Biochemist: The target is a thymidylate kinase-like domain-containing protein from Bacteria candidate phyla: MGYKRIEIDGNDGTGKTTRVKFLKKMYPGYEILDRGLLSQWVMEDFRFNGGYQIDQLMGFREDTLYITLYTTVEKSQERIVKRGDSLDEEYHNKEDLRKYNARFAFLAQHERVNFIKSDDFVESMEQICSLIDSD

The starting minibinder, 87 residues long, is: MSEEDEIFENDMISFAISRISKRLGKPYEVKESWSQEEKLKYLKENFGELFEDVKNDEELVEILLKINEPGGEEFLNKLIKKIKKKQ

Here is the predicted structure of the unmutated complex.
């Protein structure tokens, strides 16, 4: 019934690393991962180029809370630039961000996925903490 | 302190203020774009009674960070109880 693991997934620039750092301090008894199952599935082009169906998504663990962060391409790029990275690189450009945004949104239709808008730090963190505390 | 550590600390301060606001039933009105100094000023103006014995901003930040750690809710409860006893 209780979670032992928390996986924070999401596209580049959604604020995963900061929230993982925060959660490790607040919930030191949990295994907290920056990227997990959903990021793994998103990266495999064959799943999406061939008309992948949501019922083929497997590998969910009962002891794991699955959170996917999302935001706009524009906000992701703002964060990427603020951290000192180039928008010309793989995964940082608009085409890649749009592609992976769509893939994460598709996977978020699965009932096990908690899809959380990461535009505001405090609002998103309160939603994450509420999910953990309600367990 | 690195710029990354300062940004993280500023976010930690925001979250601590949010927890205080929720506990006291008051609105959370901090803006994400605010500097650490602006957030601490807001805290003093709206929740200053909790921090009357705090000597400086460094000590205030330490208290806010403690609120976000394990046991922080109990710590906040004790702080509130101390103010009620003084009144």
């Amino acid at each position: 019934m209780g979670y032992k693991r928390i996986e924070i997934d999401g596209n580049d620039g959604t604020g995963k690393t900061t929230r993982v750092k925060f959660l490790k301090k607040m919930y030191p008894g949990y295994e907290i991962l920056d990227r997990g199952l959903l990021s793994q599935w998103v990266m495999e082009d064959f799943r999406f180029n061939g008309g992948y169906q949501i019922d083929q998504l497997m590998g969910f663990r009962e002891d794991t809370l699955y959170i996917t962060l999302y935001t706009t391409v524009e906000k992701s790029q703002e964060r990427i630039v603020k951290r000192g990275d180039s928008l010309d690189e793989e995964y940082h450009n608009k085409e890649d961000l749009r592609k992976y945004n769509a893939r994460f949104a598709f996977l978020a239709q699965h009932e096990r996925v908690n899809f959380i808008k990461s535009d505001d730090f405090v609002e998103s963190m309160e939603q994450i903490c509420s999910l953990i505390d309600s367990d | 302190m690195s710029e990354e550590d300062e940004i993280f600390e500023n976010d930690m301060i925001s979250f601590a203020i949010s927890r205080i606001s929720k506990r006291l039933g008051k609105p959370y009105e901090v803006k994400e774009s605010w500097s650490q100094e602006e957030k601490l000023k807001y805290l003093k103006e709206n929740f200053g009674e909790l921090f009357e014995d705090v000597k400086n901003d460094e000590e205030l930040v330490e208290i806010l960070l403690k609120i976000n750690e394990p046991g922080g809710e109990e710590f906040l409860n004790k702080l509130i109880k101390k103010i009620k006893k003084k009144q």

Where does it sit?

Structural biologist: Mainly with its first helix against a hydrophobic patch of the target: Phe22, Met26, Phe121, Val122 and Met125, bordered by Lys21, Lys25 and Glu126. Every structure and every gain, loss or tie here is computed, not measured. Each trial alters the binder, starting from the running best, and only improvements are carried forward.

Biochemist: Leu43, in helix 2, has no lasting target contact. Is Leu43→Ala predicted to bind better, worse or the same?

Structural biologist: About the same. Alanine also stays clear of the target, so the starting design stands.

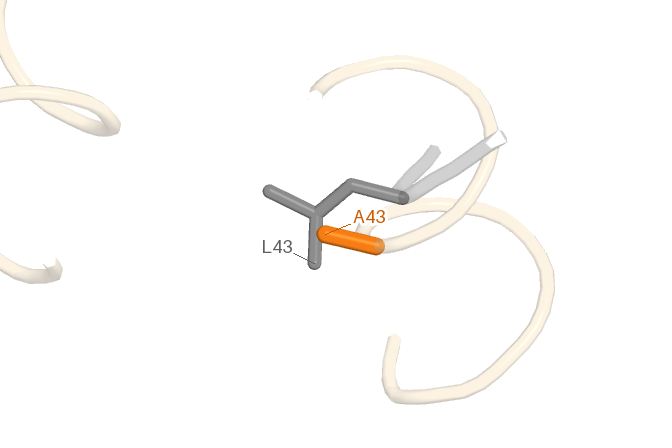
Leu43→Ala, with no target residue near enough to draw; close-ups show old side chains gray, new ones orange and target residues blue. Throughout, dashed lines are the polar contacts of just the one model drawn; the text counts only contacts that most of the models share.

Biochemist: Loop residue Pro70 rests against target Pro28. Does Pro70→Ala weaken predicted binding?

Structural biologist: No, it strengthens it, giving a new running best. Alanine keeps that contact and adds a backbone-to-backbone hydrogen bond with target Lys25, perhaps because it has the amide hydrogen proline lacks.

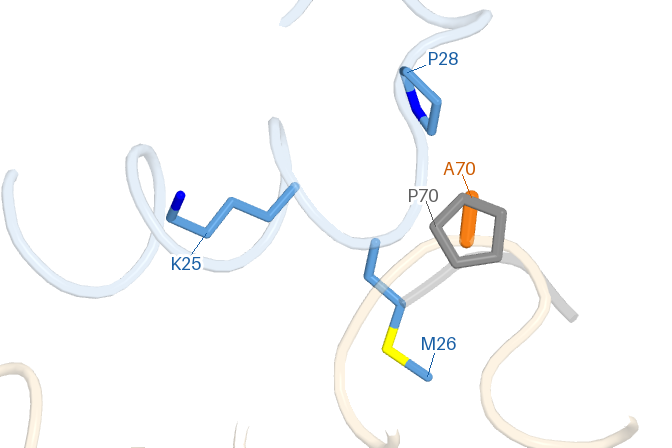
Pro70→Ala beside target Lys25, Met26 and Pro28.

Biochemist: Phe15, in helix 1, contacts target Phe22, Met26, Val122, Met125, Glu126 and Cys129. Rate Phe15→Ser as positive, negative or null for predicted affinity.

Structural biologist: Strongly negative, most likely. No reliable binding arrangement emerges. Serine is probably too small and polar to fill this hydrophobic centre.

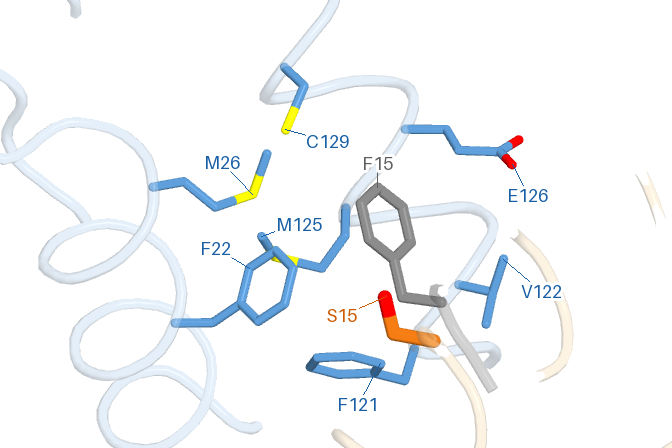
Phe15→Ser among target Phe22, Met26, Val122 and Met125.

Biochemist: Phe8, on the same helix, lies against target Thr18, Lys21, Phe22 and Lys25. Is Phe8→Glu better, worse or the same?

Structural biologist: Worse, by prediction. Glutamate forms a salt bridge with target Lys21, but the ring's packing goes, as does binder Asp5's bridge to that lysine. The new charge pair seems merely to replace an existing one.

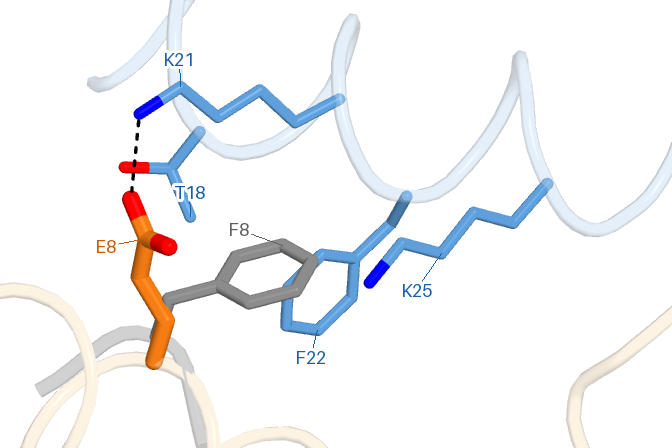
Phe8→Glu near target Thr18, Lys21, Phe22 and Lys25.

Biochemist: Arg19, also in helix 1, grazes target Met26. Does Arg19→Glu weaken binding?

Structural biologist: Yes, it is predicted to. Glutamate sits near target Glu126, where like charges probably repel, and binder Phe15 loses touch with target Cys129.

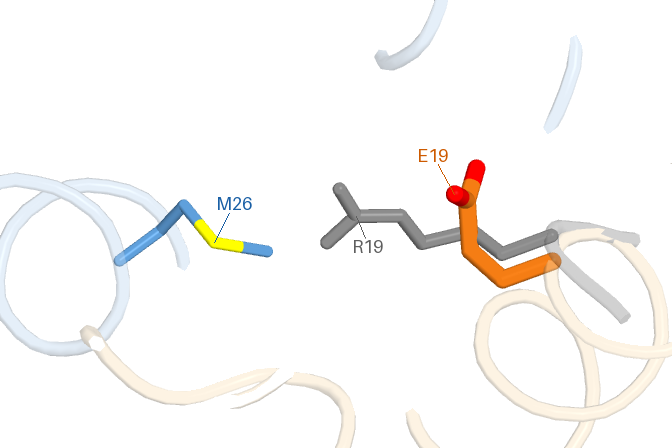
Arg19→Glu beside target Met26.

Biochemist: Ser18, in helix 1, hydrogen-bonds to target Glu126, while Ala70 meets target Lys25 and Pro28. How would you rate Ser18→Lys/Ala70→Pro?

Structural biologist: Negative for predicted affinity. Lysine contacts target Val122 and bridges to Glu126; proline touches target Met26 and Pro28 but forfeits the backbone bond. Undoing the earlier gain could explain it, so lysine's own effect is unclear.

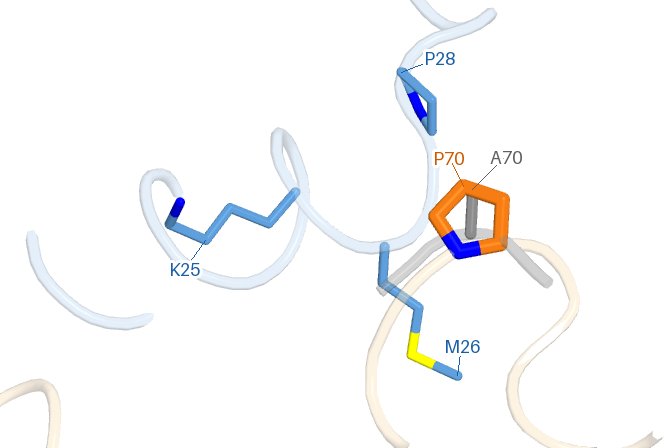
Ala70→Pro beside target Lys25, Met26 and Pro28.

Biochemist: Phe8 has its contacts around target Phe22, and loop residue Glu69 skims target Lys25 and Met26. Is Phe8→Trp/Glu69→Val better, worse or the same?

Structural biologist: Far worse in the model. Valine meets target Lys25, but tryptophan misses target Thr18, and binder Phe15 loses target Glu126 and Cys129. The larger ring may shift the helix, though either swap could be responsible.

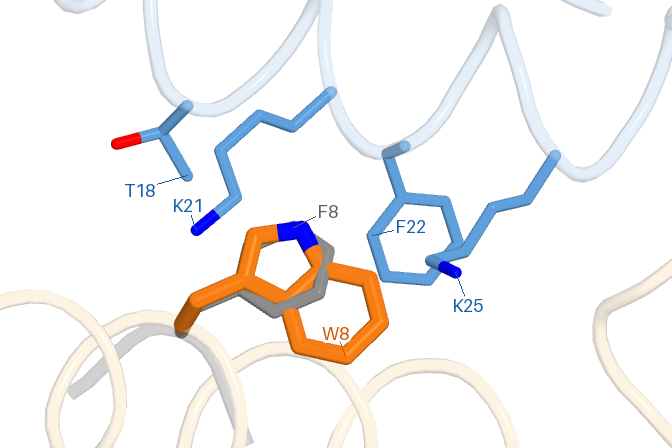
Phe8→Trp near target Thr18, Lys21, Phe22 and Lys25.

Biochemist: Asp11, in helix 1, leans on target Phe121. Does Asp11→Leu weaken predicted binding?

Structural biologist: No, it strengthens it, and becomes the running best. Leucine keeps the contact, and binder Met12 picks up target Lys25. An aromatic ring presumably prefers a hydrocarbon neighbour to a carboxylate.

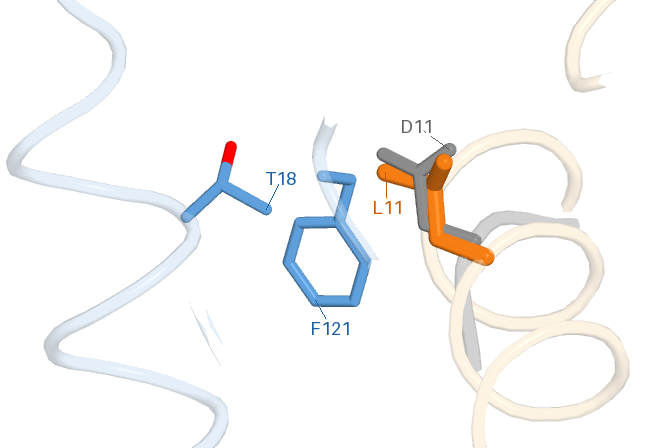
Asp11→Leu near target Thr18 and Phe121.

Biochemist: Loop residue Glu32 sits near the like charge of target Asp120, and Glu69 brushes target Lys25 and Met26. Your rating for Glu32→Val/Glu69→Ala?

Structural biologist: Strongly negative, the prediction suggests, with no dependable placement of the binder. In the starting design Glu32 also hydrogen-bonds to target Phe121's backbone, which valine's side chain cannot do, but the swaps aren't separated.

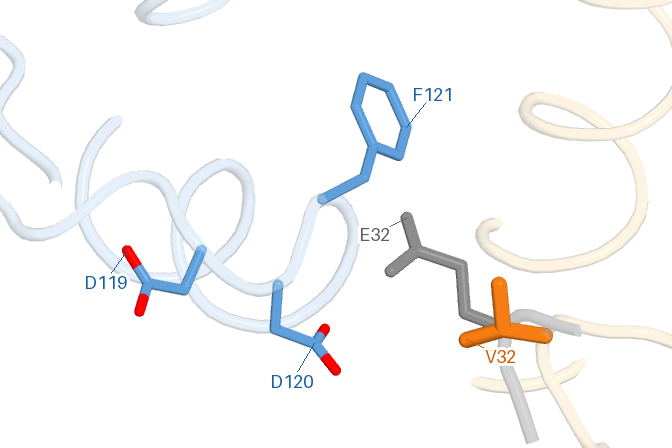
Glu32→Val near target Asp119, Asp120 and Phe121.

Biochemist: Arg19 now rests on target Met26, Glu32 neighbours target Asp120, and Ala70 holds target Lys25 and Pro28. Is Arg19→Lys/Glu32→Asn/Ala70→Ile better, worse or the same?

Structural biologist: Predicted to be far worse. The complex is too uncertain to read contacts from, so no single swap can be blamed.

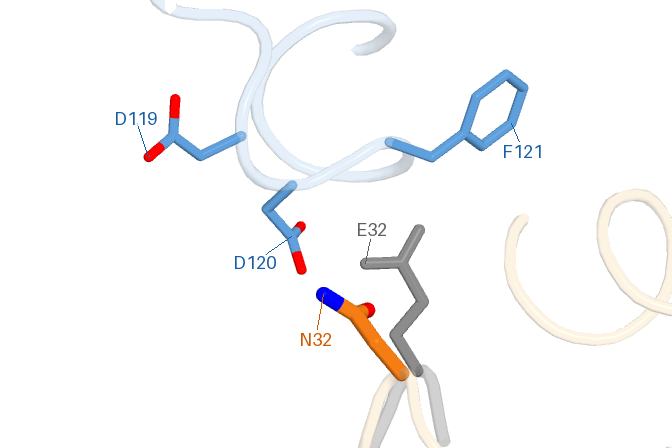
Glu32→Asn, laid onto the earlier design's pose, near target Asp119, Asp120 and Phe121.

Biochemist: Leu11 lies against target Phe121. Does Leu11→Gly weaken binding?

Structural biologist: Yes, severely in the prediction, which finds no convincing fit. Glycine leaves nothing to cover the ring and may loosen the helix.

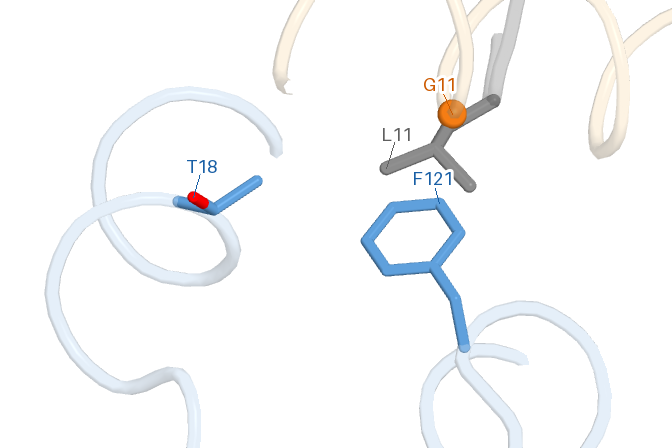
Leu11→Gly near target Thr18 and Phe121.

Biochemist: In helix 1, Ile7 has no regular partner, while Met12 touches target Phe22 and Lys25. Positive, negative or null for Ile7→Glu/Met12→Glu?

Structural biologist: Positive for predicted affinity, so both enter the running best. Glu12 keeps target Phe22 and forms a salt bridge with Lys25, while Glu7 just reaches target Lys82. Acids plausibly suit these lysines, but neither swap can claim the credit alone.

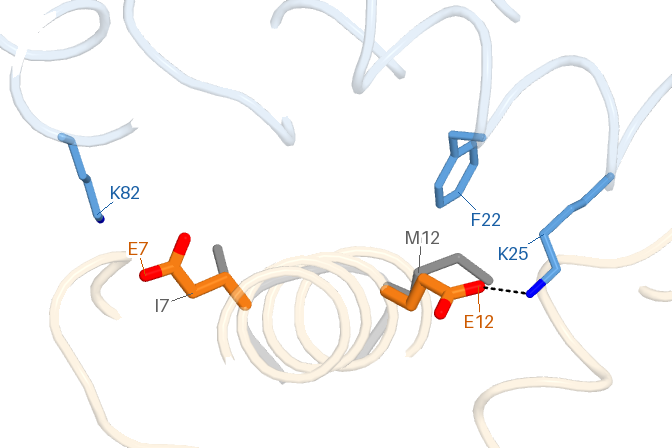
Ile7→Glu/Met12→Glu with target Phe22, Lys25 and Lys82.

Biochemist: Given Glu12's hold on target Phe22 and Lys25, is Glu12→Ser better, worse or the same?

Structural biologist: About the same, as modelled, so glutamate stays. Serine still touches target Phe22, though the bridge goes and binder Phe8 loses target Thr18. That bridge appears dispensable.

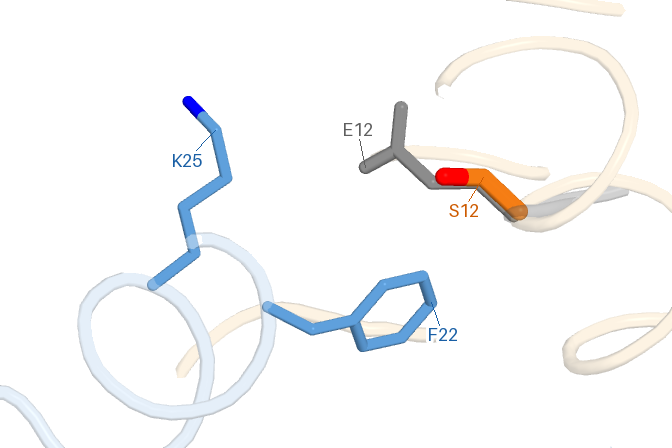
Glu12→Ser beside target Phe22 and Lys25.

Biochemist: Ser18 bonds to target Glu126; binder Ser2, in a loop, and Lys22, in helix 1, have no stable contacts. Does Ser2→Lys/Ser18→Tyr/Lys22→Gln weaken binding?

Structural biologist: No, predicted binding looks unaffected. Tyrosine lies against target Val122 and Glu126, binder Asn68 gains target Met26, and the other new residues stay unengaged. Packing may compensate for the lost hydrogen bond.

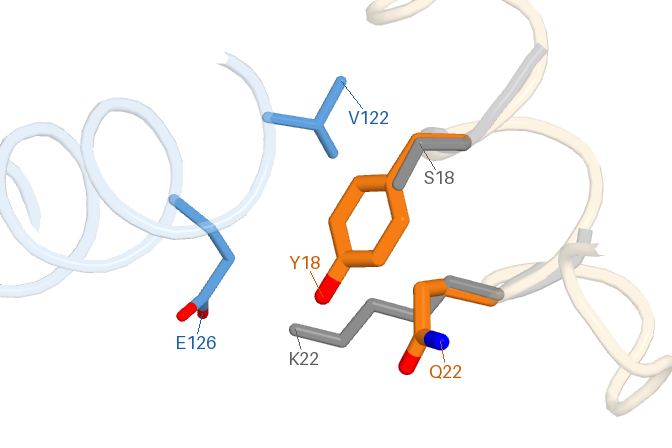
Ser18→Tyr and Lys22→Gln, with target Val122 and Glu126.

Biochemist: Back to Glu12, against target Phe22 and Lys25. How do you rate Glu12→Leu?

Structural biologist: Negative, on the computed evidence. Leucine keeps target Phe22 but loses the bridge, and binder Phe15 loses target Met26. Since serine manages without the bridge, leucine's branched, greasy bulk is the likelier problem.

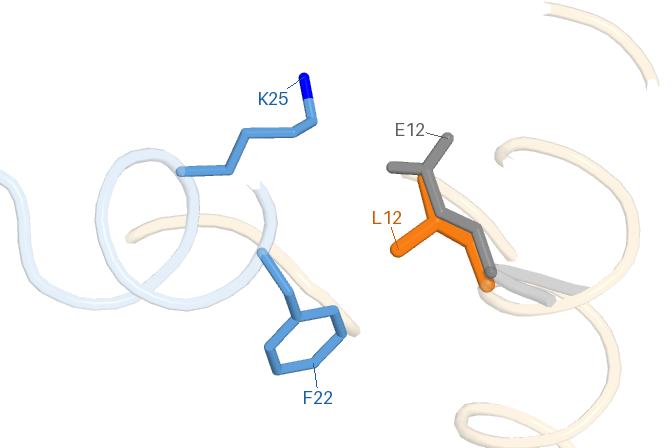
Glu12→Leu beside target Phe22 and Lys25.

Biochemist: Phe15 fills the hydrophobic centre, while binder Ser21, in helix 1, and Glu29, in a loop, make no sustained contact. Is Phe15→Met/Ser21→Ala/Glu29→Asp better, worse or the same?

Structural biologist: Predicted to be better, and all three join the running best. Methionine keeps target Phe22, Val122, Met125 and Glu126, dropping Cys129 and leaving Met26 to binder Arg19. The other two remain out of contact. Methionine's flexibility may help, or alanine may steady the helix; the contacts don't settle it.

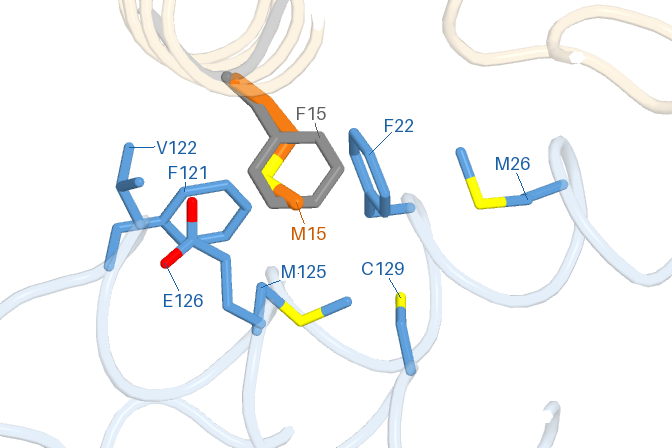
Phe15→Met among target Phe22, Met26, Val122 and Met125.

Biochemist: Asn68, in helix 3, rests against target Phe22. Does Asn68→Gly weaken predicted binding?

Structural biologist: Yes, it does. Glycine only grazes target Met26. Binder Met15 gains target Phe121, but that apparently cannot repay the lost cover on Phe22.

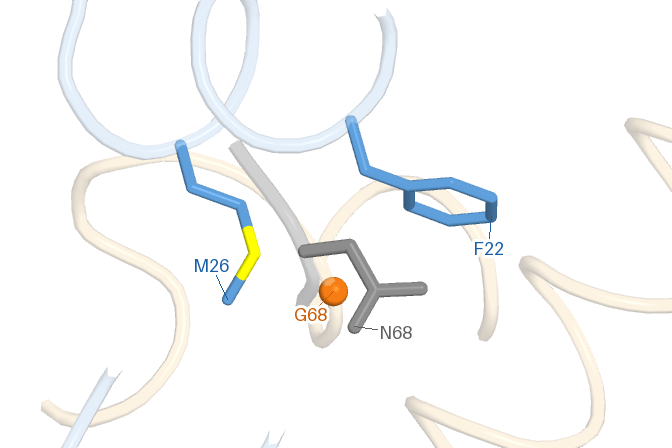
Asn68→Gly near target Phe22 and Met26.

Biochemist: Phe8 still spans target Thr18, Lys21, Phe22 and Lys25, and Ile67, in helix 3, brushes target Met26. Your rating for Phe8→Trp/Ile67→Met?

Structural biologist: Strongly negative for predicted affinity. Tryptophan loses target Lys25, and methionine finds no partner. Binder Asp5's bridge to target Lys21 and binder Glu32's bond to target Phe121's backbone also vanish. Tryptophan now features in two large drops, making it suspect, though it is never tried alone.

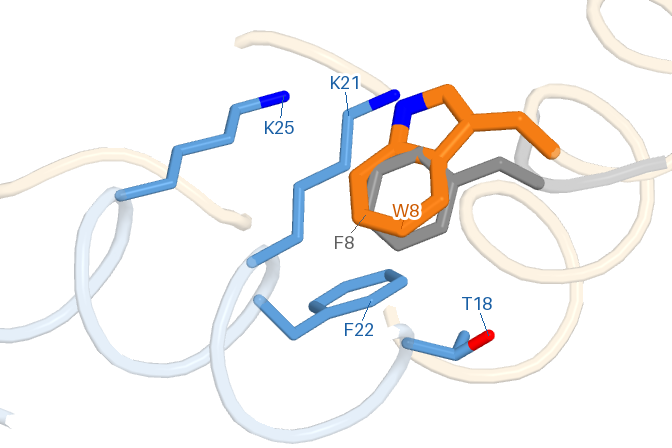
Phe8→Trp near target Thr18, Lys21, Phe22 and Lys25.

Biochemist: Ser18 retains its hydrogen bond to target Glu126. Is Ser18→Gly better, worse or the same?

Structural biologist: Far worse, by prediction. Glycine hardly reaches target Val122 and Glu126, and binder Glu32 again loses its bond to target Phe121. Since tyrosine is tolerated, the likely cause is having no side chain at all, or a floppier helix.

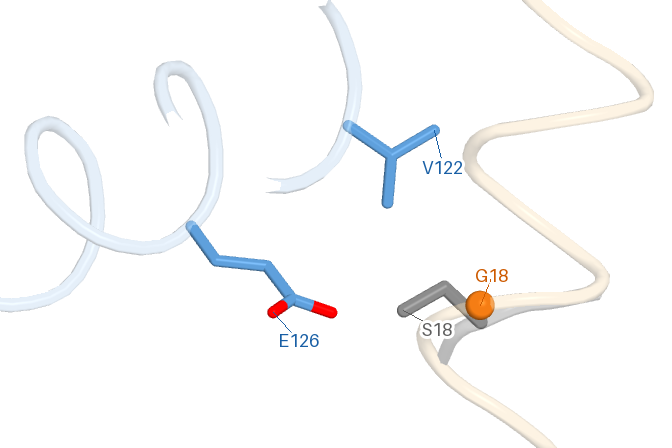
Ser18→Gly near target Val122 and Glu126.

Biochemist: Which design comes out best overall?

Structural biologist: The one carrying Ile7→Glu/Asp11→Leu/Met12→Glu/Phe15→Met/Ser21→Ala/Glu29→Asp/Pro70→Ala. It is predicted to bind far better than the start, through a confidently modelled interface where binder Glu7 now bridges to target Lys82. Its sequence is: MSEEDEEFENLEISMAISRIAKRLGKPYDVKESWSQEEKLKYLKENFGELFEDVKNDEELVEILLKINEAGGEEFLNKLIKKIKKKQ

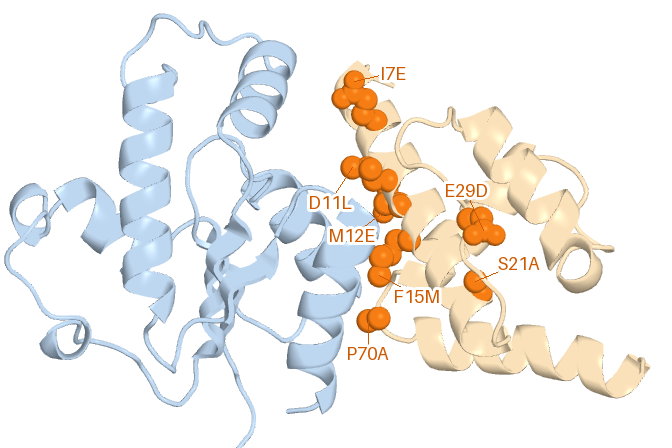
The final complex, target pale blue and binder pale orange, with side chains that differ from the start as orange spheres.

Biochemist: So what does this target want from a binder?

Structural biologist: The predictions favor a hydrophobic helix face: Phe8 against target Lys21 and Phe22, Leu11 on target Phe121, and methionine or phenylalanine at binder position 15 in the centre. Around it, they favor acids at binder positions 5, 7 and 12 facing target Lys21, Lys82 and Lys25, although serine also serves at 12. Binder position 18 needs a side chain reaching target Glu126, such as serine or tyrosine. Arg19 and Asn68 cover target Met26 and Phe22, and Ala70 allows a backbone bond to target Lys25.

They disfavor glycine at binder positions 11, 18 and 68, serine at 15, glutamate at 8 or 19, leucine at 12 and proline at 70. Tryptophan at 8 and replacing Glu32 also look risky, though that evidence comes only from combined swaps.